The binder, a nanobody, covered a largely helical surface on general odorant-binding protein 57c-like from Musca. On one side of this patch, a helix presented a lysine and an arginine, followed by a methionine and a tyrosine. A second helix added mostly nonpolar surface beside them, and an acidic loop lay at the edge.

Target sequence: MHFLKIVFIIVTAAALTKAKTFAEVTHNKCRRMYGLSDNETTTMTNLLATIPNDIDVRYKCYMHCIMIGWGHLDEDGRFRIEWIKEDQHLSEDHLKVLENCIERHNGIDDQCEYVFTTTICAMEGYKDLE

Starting binder sequence: QVQLQESGGGLVQPGGSLRLSCAASGDVSRIDNIGWYRQSPGKQRELVATISLSVNGAHVYSVKGRFTISRENAKNAWYLQMNSLKPEDTGVYYCHAVLEDVSESWGQGTQVTVSS

Modelled complex:
């Protein structure tokens, strides 16, 4: 299960109508807070797997905002690993990838960059587990 | 509902500084995010800086290092400090709020003109 898949698939993985409403509200709130159109958000999401260097800082902050809205970060801005494991049904192998990515990027001070870089790290590691 | 009023715009020489103010009234406790946008002639409105409030504290983003957004809680006011201004910074600057129910509010704008 891919970590950024969480952002897209939360709409489909949770309770039908209510989860869909939460995902839409969180998406619209976060993109409006960082001046992103729906089209810009979709375009940058599609670039994540191929050209992450072209990802706009506004989108990185959008991802951070999304993680807050879904409760994936604690009050110190760190990933709530056990909650994410339960919420995303992560295997032990996927959990180890996530833990490694978090440890590798703990030194990043900017919260938007921290969330973005750690998520890309996990996405790449998850591809190796297929 | 939230009402926003900008002030502090004006004419300034290149290299100068301006401090824009955004005063909020109404349901100000419901504000989750304040941003500053600008609209240059013939262009669409673009984000300049934003400050978001969350359980993780205040988070600040700015497109340019010359621009700094800050907050003054006691006055329900937010500021945009603009330094080392250039002619390309000319435009109408808008204060923008996102509330907890995702609704948006915009100010009327304040003109900034950078010209020698």
């Amino acid at each position: 299960m891919h970590f950024l898949k969480i952002v897209f698939i939360i709409v489909t993985a949770a309770a039908l109508t209510k989860a869909k409403t939460f995902a839409e509200v969180t998406h619209n709130k976060c993109r409006r807070m960082y001046g992103l159109s729906d089209n810009e958000t979709t375009t940058m999401t599609n670039l994540l797997a191929t050209i992450p260097n072209d990802i706009d800082v506004r989108y990185k902050c959008y991802m951070h905002c999304i993680m807050i809205g879904w409760g994936h970060l604690d009050e110190d801005g760190r990933f709530r690993i056990e909650w994410i494991k339960e919420d995303q049904h992560l295997s032990e192998d996927h959990l180890k990838v996530l833990e490694n990515c978090i440890e590798r990027h703990n030194g990043i001070d900017d919260q938007c960059e921290y969330v973005f870089t750690t998520t890309i790290c996990a996405m790449e590691g998850y591809k190796d587990l297929e | 509902q939230v009402q926003l009023q900008e002030s502090g715009g004006g004419l300034v020489q290149p290299g100068g500084s301006l401090r824009l103010s955004c005063a909020a009234s109404g349901d100000v406790s419901r504000i989750d995010n304040i941003g500053w946008y600008r609209q240059s002639p013939g262009k669409q409105r673009e984000l300049v800086a934003t400050i978001s409030l969350s359980v993780n504290g205040a988070h600040v983003y700015s497109v340019k290092g010359r621009f700094t957004i800050s907050r003054e809680n006691a006055k329900n006011a937010w500021y945009l400090q603009m330094n080392s201004l250039k002619p390309e910074d000319t435009g109408v600057y808008y204060c923008h709020a996102v509330l907890e129910d995702v609704s948006e509010s915009w100010g009327q704008g304040t003109q900034v003109t950078v010209s020698s």

All structures and binding effects described here were computed, and would need experiments to confirm them.

In the starting model, binder D32 and E104 formed salt bridges with target K29 and R32, respectively, while binder Y37, T50 and V102 made hydrogen bonds around target R32 and M33. The binder's framework residue Y61 rested on the second helix. Each variant was made from the parent sequence, the best design at that point, and its swaps were kept only if it improved on that parent.

The first variant combined V55T in CDR2 with L99D in CDR3. Binder V55 had no lasting contact with the target, and L99 only grazed target K29. The pair seemed to hurt predicted binding badly. No reliable bound arrangement emerged, so there were no new contacts to inspect. Both swaps replaced hydrophobic side chains with polar ones, which may have unsettled the loops, but their effects could not be separated.

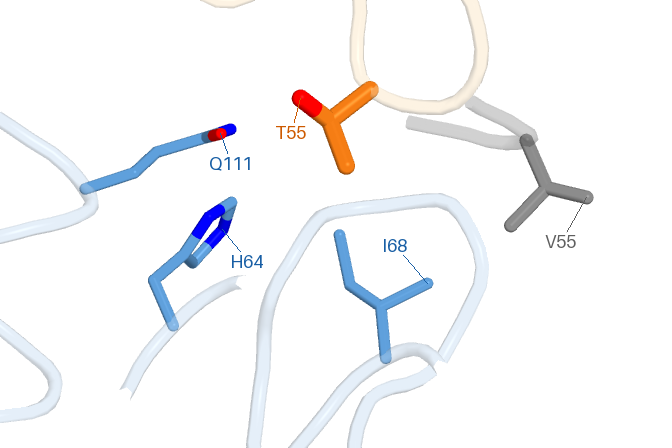
V55T laid onto the earlier design's pose near target H64, I68 and Q111, with the old side chain in gray, the new one in orange and target residues in blue. Throughout, dashed lines are the polar contacts of just the one model drawn; the text follows the consensus of the predictions, so the two can differ.

The swap N56T changed a CDR2 asparagine that hydrogen-bonded to the backbone of target D74 and lay against E75. Relative to the parent sequence, its computed effect was to reduce binding sharply. The threonine made no persistent contact with the target, probably because its shorter, branched side chain could not reach the acidic loop in the same way.

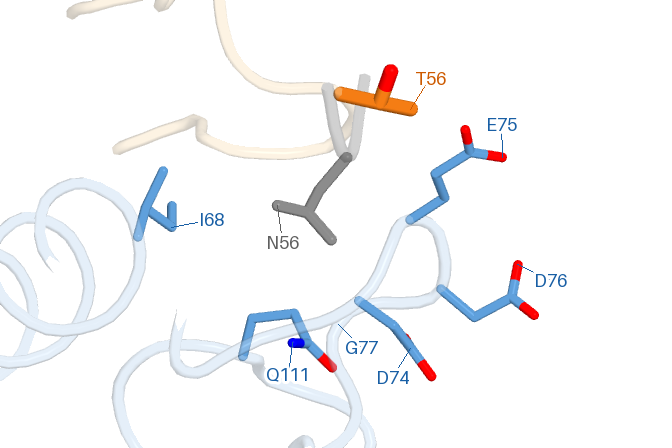
N56T with target I68, Q111 and the stretch from D74 to G77.

Also in CDR2, S52N replaced a serine that hydrogen-bonded to target Y34. Predicted binding went up, and this variant became the parent sequence. The asparagine lay against target M33, while binder V55 gained contact with target I68 and binder V102 with target V25. In exchange, binder N56 lost its bond to target D74, and binder V98 left target M33. The longer side chain appeared to shift the interface toward a more favorable nonpolar fit.

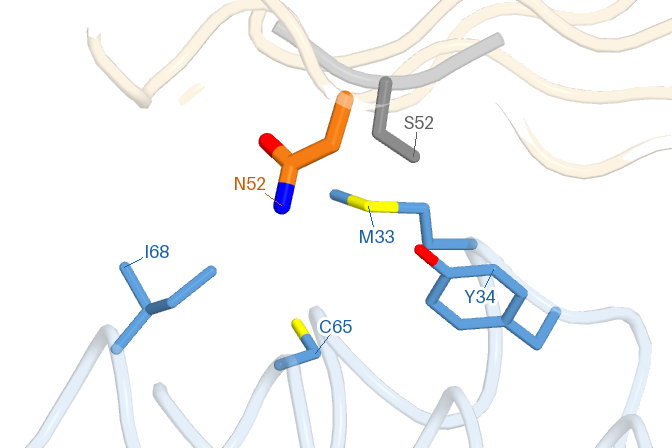
S52N with target M33, Y34, C65 and I68.

N33K and L99Q were made together, altering a CDR1 residue that rested on target M33 and the leucine that brushed target K29. In the modelled complex, this was a strongly affinity-reducing change. The binder could not be placed with confidence. A lysine may have been unwelcome near the positive charges of target K29 and R32, although the loss of L99, shared with the first variant, was also a plausible cause.

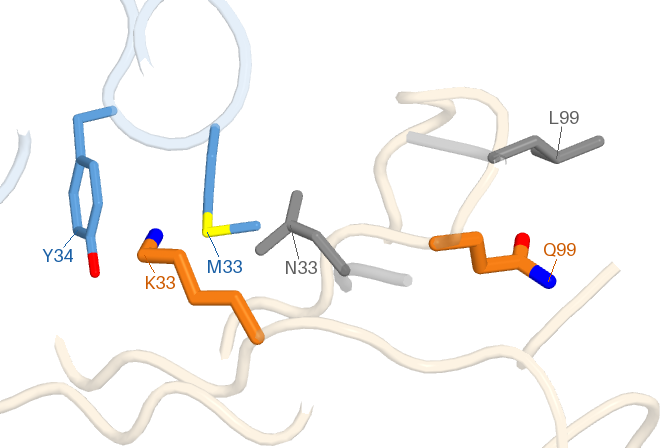
The N33K and L99Q variant, with target M33 and Y34.

V98T put a hydroxyl in place of a methyl group on a CDR3 valine that leaned against target R32. The prediction was that it hurt binding severely. The threonine only skimmed target K29 and R32, binder V102 lost its packing against R32, and binder H59 lost a hydrogen bond to target Y34. Since valine and threonine have nearly the same shape, the position probably needed a nonpolar surface against the hydrocarbon stem of the arginine.

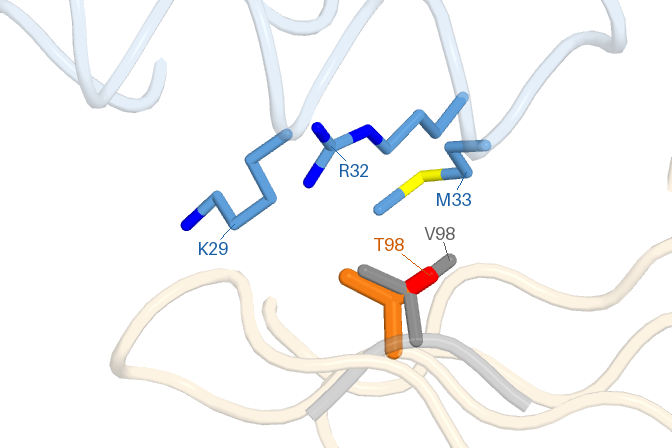
V98T with target K29, R32 and M33.

The next variant paired N52D with E104L. Binder N52 had touched target M33, and E104 had both packed against target R32 and formed a salt bridge with it. Together the swaps greatly reduced predicted binding, and no dependable pose was found. Either could have been responsible: leucine cannot form the salt bridge, and aspartate would bring a charge up against a nonpolar methionine.

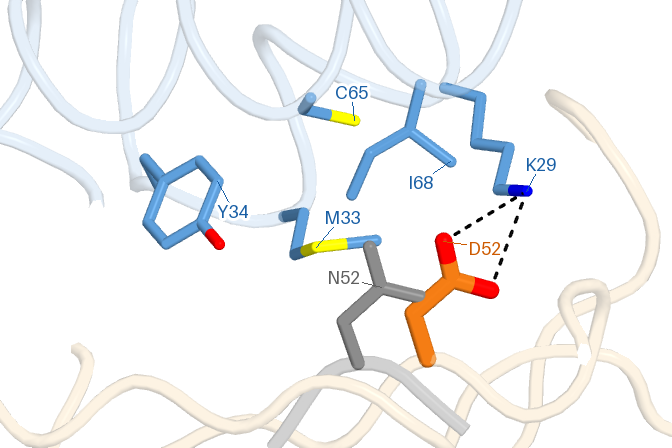
N52D with target K29, M33, Y34, C65 and I68.

T50E replaced the CDR2 threonine that hydrogen-bonded to the backbone of target M33 and sat against Y34. Computed binding went down steeply, leaving the binder without a well-defined position. A longer, charged side chain probably did not fit so close to the target backbone, and an ionized glutamate cannot donate a hydrogen bond as a hydroxyl can.

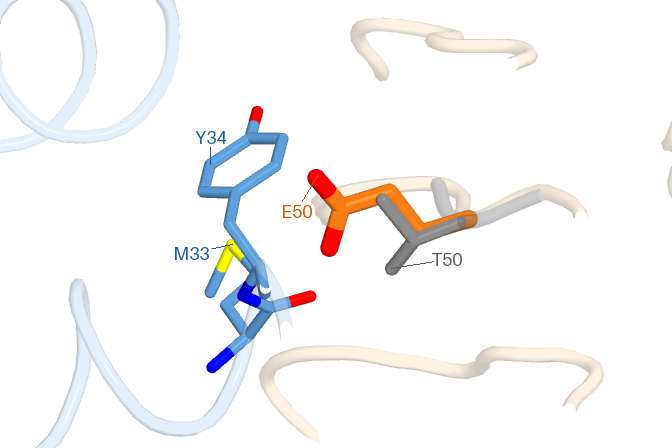
T50E laid onto the earlier design's pose, with target M33 and Y34.

N33S came with D101A, changing the asparagine on target M33 and a CDR3 aspartate with no regular partner on the target. The combination was predicted to be roughly affinity-neutral and was not kept. Serine still touched target M33, and alanine remained out of contact, which likely explained the tolerance. The hydrogen bond from binder H59 to target Y34 disappeared at no evident cost.

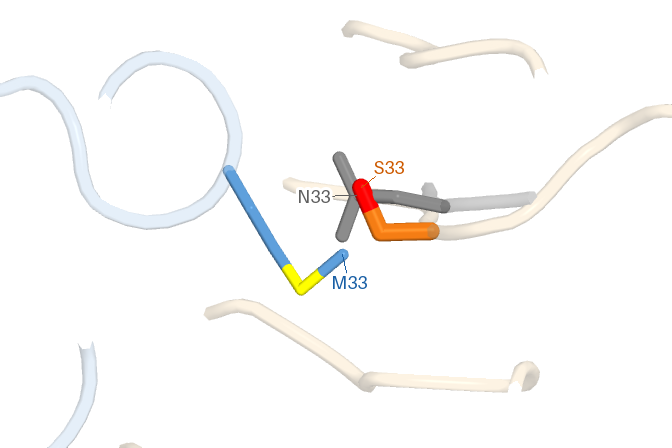
N33S beside target M33.

E100D and V102A shortened two CDR3 side chains. Binder E100 had lightly touched target K29, while V102 had packed against target V25, N28, K29 and R32 and made a backbone hydrogen bond to R32. The pair appeared to help modelled binding, and both swaps joined S52N in the parent sequence. Alanine kept the backbone bond and all the packing except that on R32, and aspartate grazed target V25 and K29. Binder V98 gained contact with target K29, while binder H59 lost its bond to target Y34. Smaller side chains may have let the loop settle more closely on the helix, though neither swap could be credited alone.

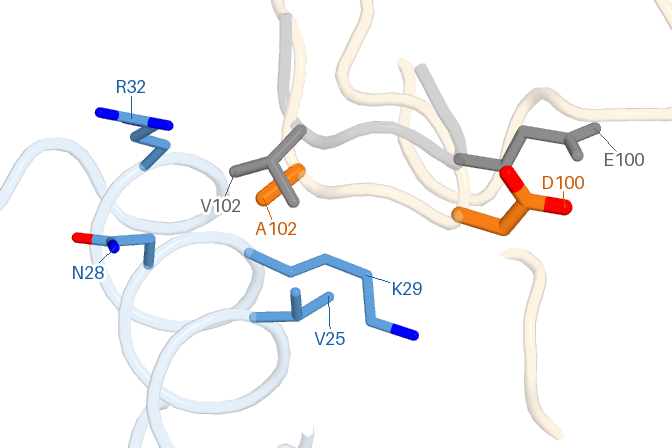
V102A and E100D with target V25, N28, K29 and R32.

S54G and D101E altered two residues at the rim, which had made glancing contact with target I68 and V25, respectively. Their expected effect, relative to the new parent sequence, was to reduce binding. Glycine lost touch with the target, and E101 made a backbone hydrogen bond to target K20. Binder N52 and H59 gained hydrogen bonds to target Y34, and binder L47 met target R58. However, binder N52, V55 and A102 lost their packing on target M33, I68 and V25, respectively. The added hydrogen bonds apparently did not repay the lost nonpolar contact, perhaps because they had to compete with water.

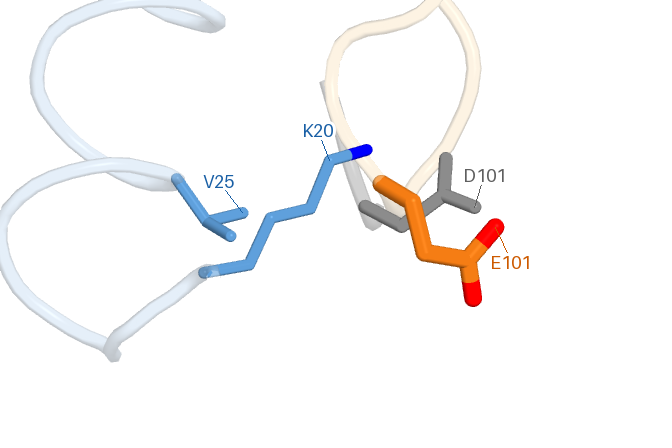
D101E with target K20 and V25.

N33W was combined with D100T, at positions that had rested on target M33 and brushed target V25 and K29, respectively. For the computed complex, the change was affinity-reducing by a wide margin. Tryptophan reached target C65 as well as M33, and threonine kept the light contacts of the aspartate. Binder T50 now packed against target M33 but lost its hydrogen bond to that backbone. The bulky ring may have displaced this anchor, although a cost from D100T could not be excluded.

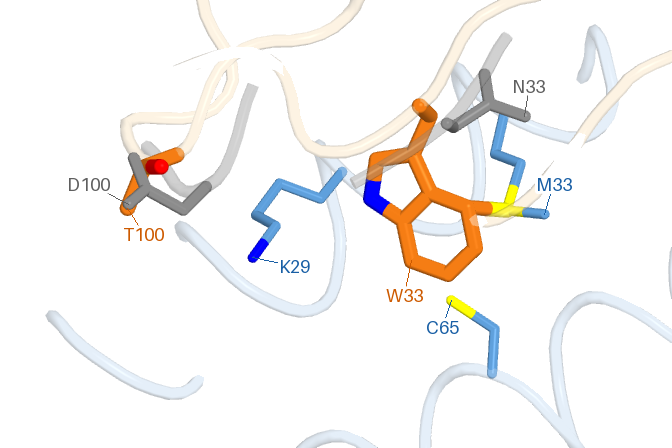
N33W and D100T with target K29, M33 and C65.

N33G, made alone, removed the side chain that lay on target M33. It seemed binding-neutral in the prediction, and the parent sequence stood. Glycine retained only a faint contact with the methionine. Taken with the serine variant, this suggested that the asparagine contributed little, and that the position accepted small residues readily.

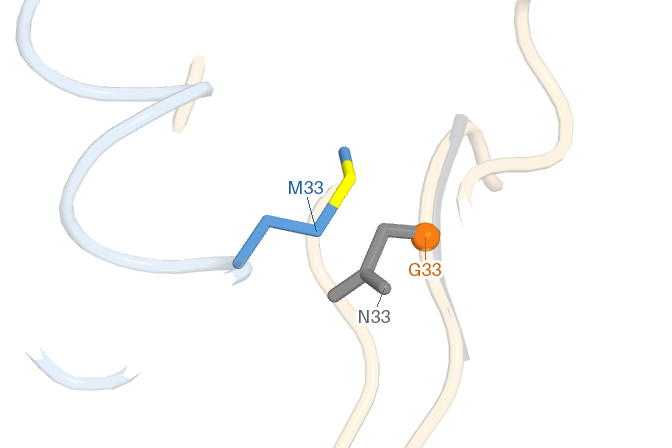
N33G beside target M33.

V55F enlarged the CDR2 valine that sat against target I68. It did essentially nothing to predicted binding and was not carried forward. Phenylalanine kept that contact and extended to target E75. The valine may already have supplied the useful packing, leaving little to gain beside a charged loop residue.

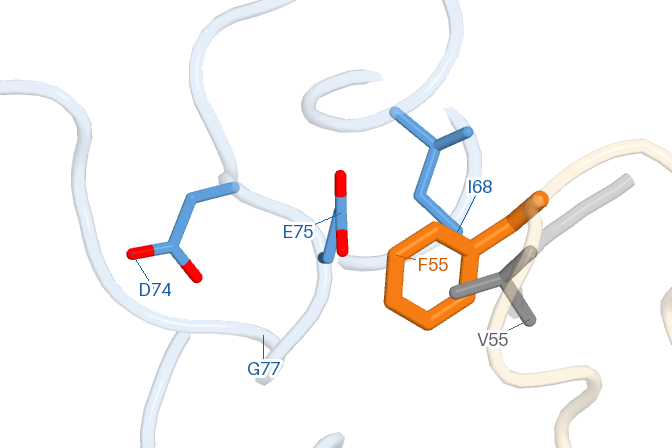
V55F with target I68, D74, E75 and G77.

D32N removed the charge from the CDR1 aspartate that packed against target K29 and formed a salt bridge with it. Computed binding stayed about where it was, and the parent kept its aspartate. Asparagine preserved the packing and made a hydrogen bond to the lysine, so a neutral polar partner was apparently sufficient here.

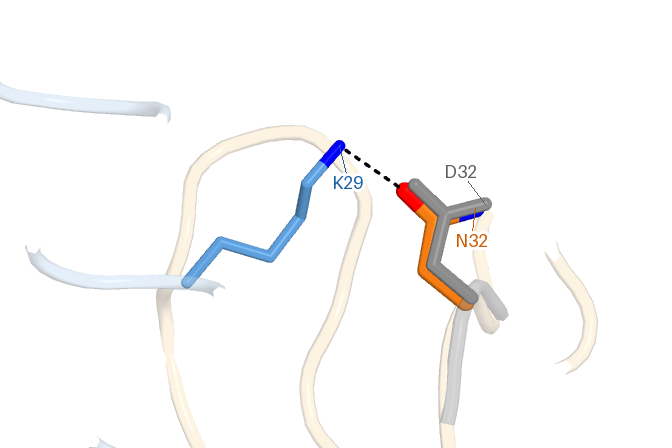
D32N beside target K29.

S29F introduced an aromatic ring at a CDR1 position that had no sustained contact with the target. The swap was modelled as approximately affinity-neutral and was not retained. Phenylalanine found no partner either, presumably because the position lay outside the interface.

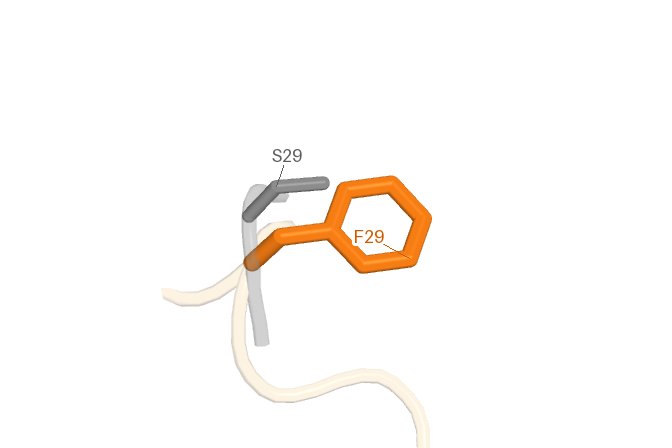
S29F, with no target residue close enough to be drawn.

A102L enlarged the CDR3 alanine that lay against target V25, N28 and K29 and made a backbone hydrogen bond to R32. It appeared to hurt predicted binding greatly. Leucine kept all of those contacts, so they did not explain the result, but binder V98 lost its packing on target K29. The larger side chain may have propped the loop away from the helix. Consistent with this, V98 had also lacked that contact in the earlier parent with valine at position 102.

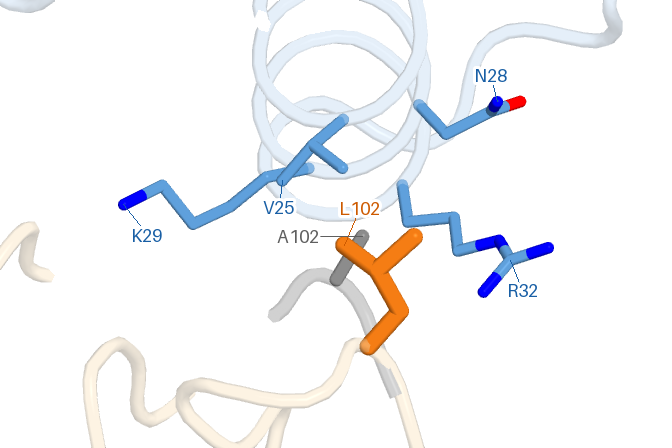
A102L with target V25, N28, K29 and R32.

The best design overall carried S52N, E100D and V102A. It was predicted to bind far better than the starting nanobody, and its interface was modelled with confidence.

Final binder sequence: QVQLQESGGGLVQPGGSLRLSCAASGDVSRIDNIGWYRQSPGKQRELVATINLSVNGAHVYSVKGRFTISRENAKNAWYLQMNSLKPEDTGVYYCHAVLDDASESWGQGTQVTVSS

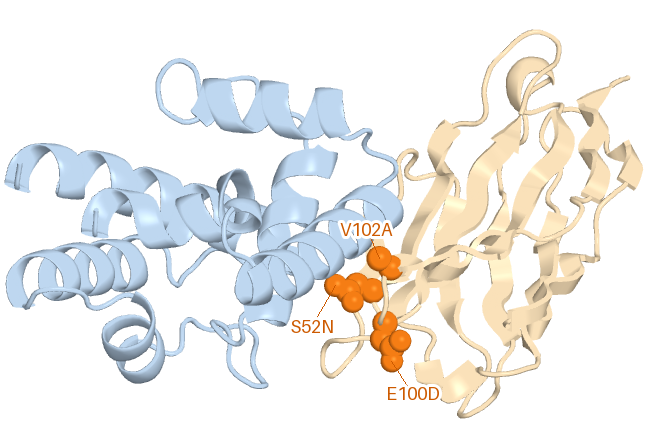
The whole final complex, with the target in pale blue, the binder in pale orange and the side chains that differ from the start as orange spheres.

The predictions favored a binder that fitted closely against the target helix from V25 to Y34. In CDR3, that meant a nonpolar valine at 98 against target K29 and R32, and a small alanine at 102, accompanied by aspartate at 100. In CDR2, it meant threonine at 50 to bond to the backbone of target M33, a neutral asparagine at 52 to pack on that methionine, and a hydrophobic residue at 55 for target I68. Asparagine was preferred to threonine at binder position 56, at least in the starting design. Binder E104 kept its salt bridge to target R32, and Y37, L47, H59 and Y61 completed the binder's footprint, though none of these was tested alone.

The models were more permissive in CDR1, accepting serine or phenylalanine at 29, aspartate or asparagine at 32, and small residues at 33. They disfavored a long acidic side chain at binder position 50, added polarity at 98 and bulk at 102. Paired swaps also cautioned, less conclusively, against large residues at 33, polar replacements for L99, a charge at 52 and loss of the acid at 104, and against trading nonpolar packing on target V25, M33 and I68 for extra hydrogen bonds.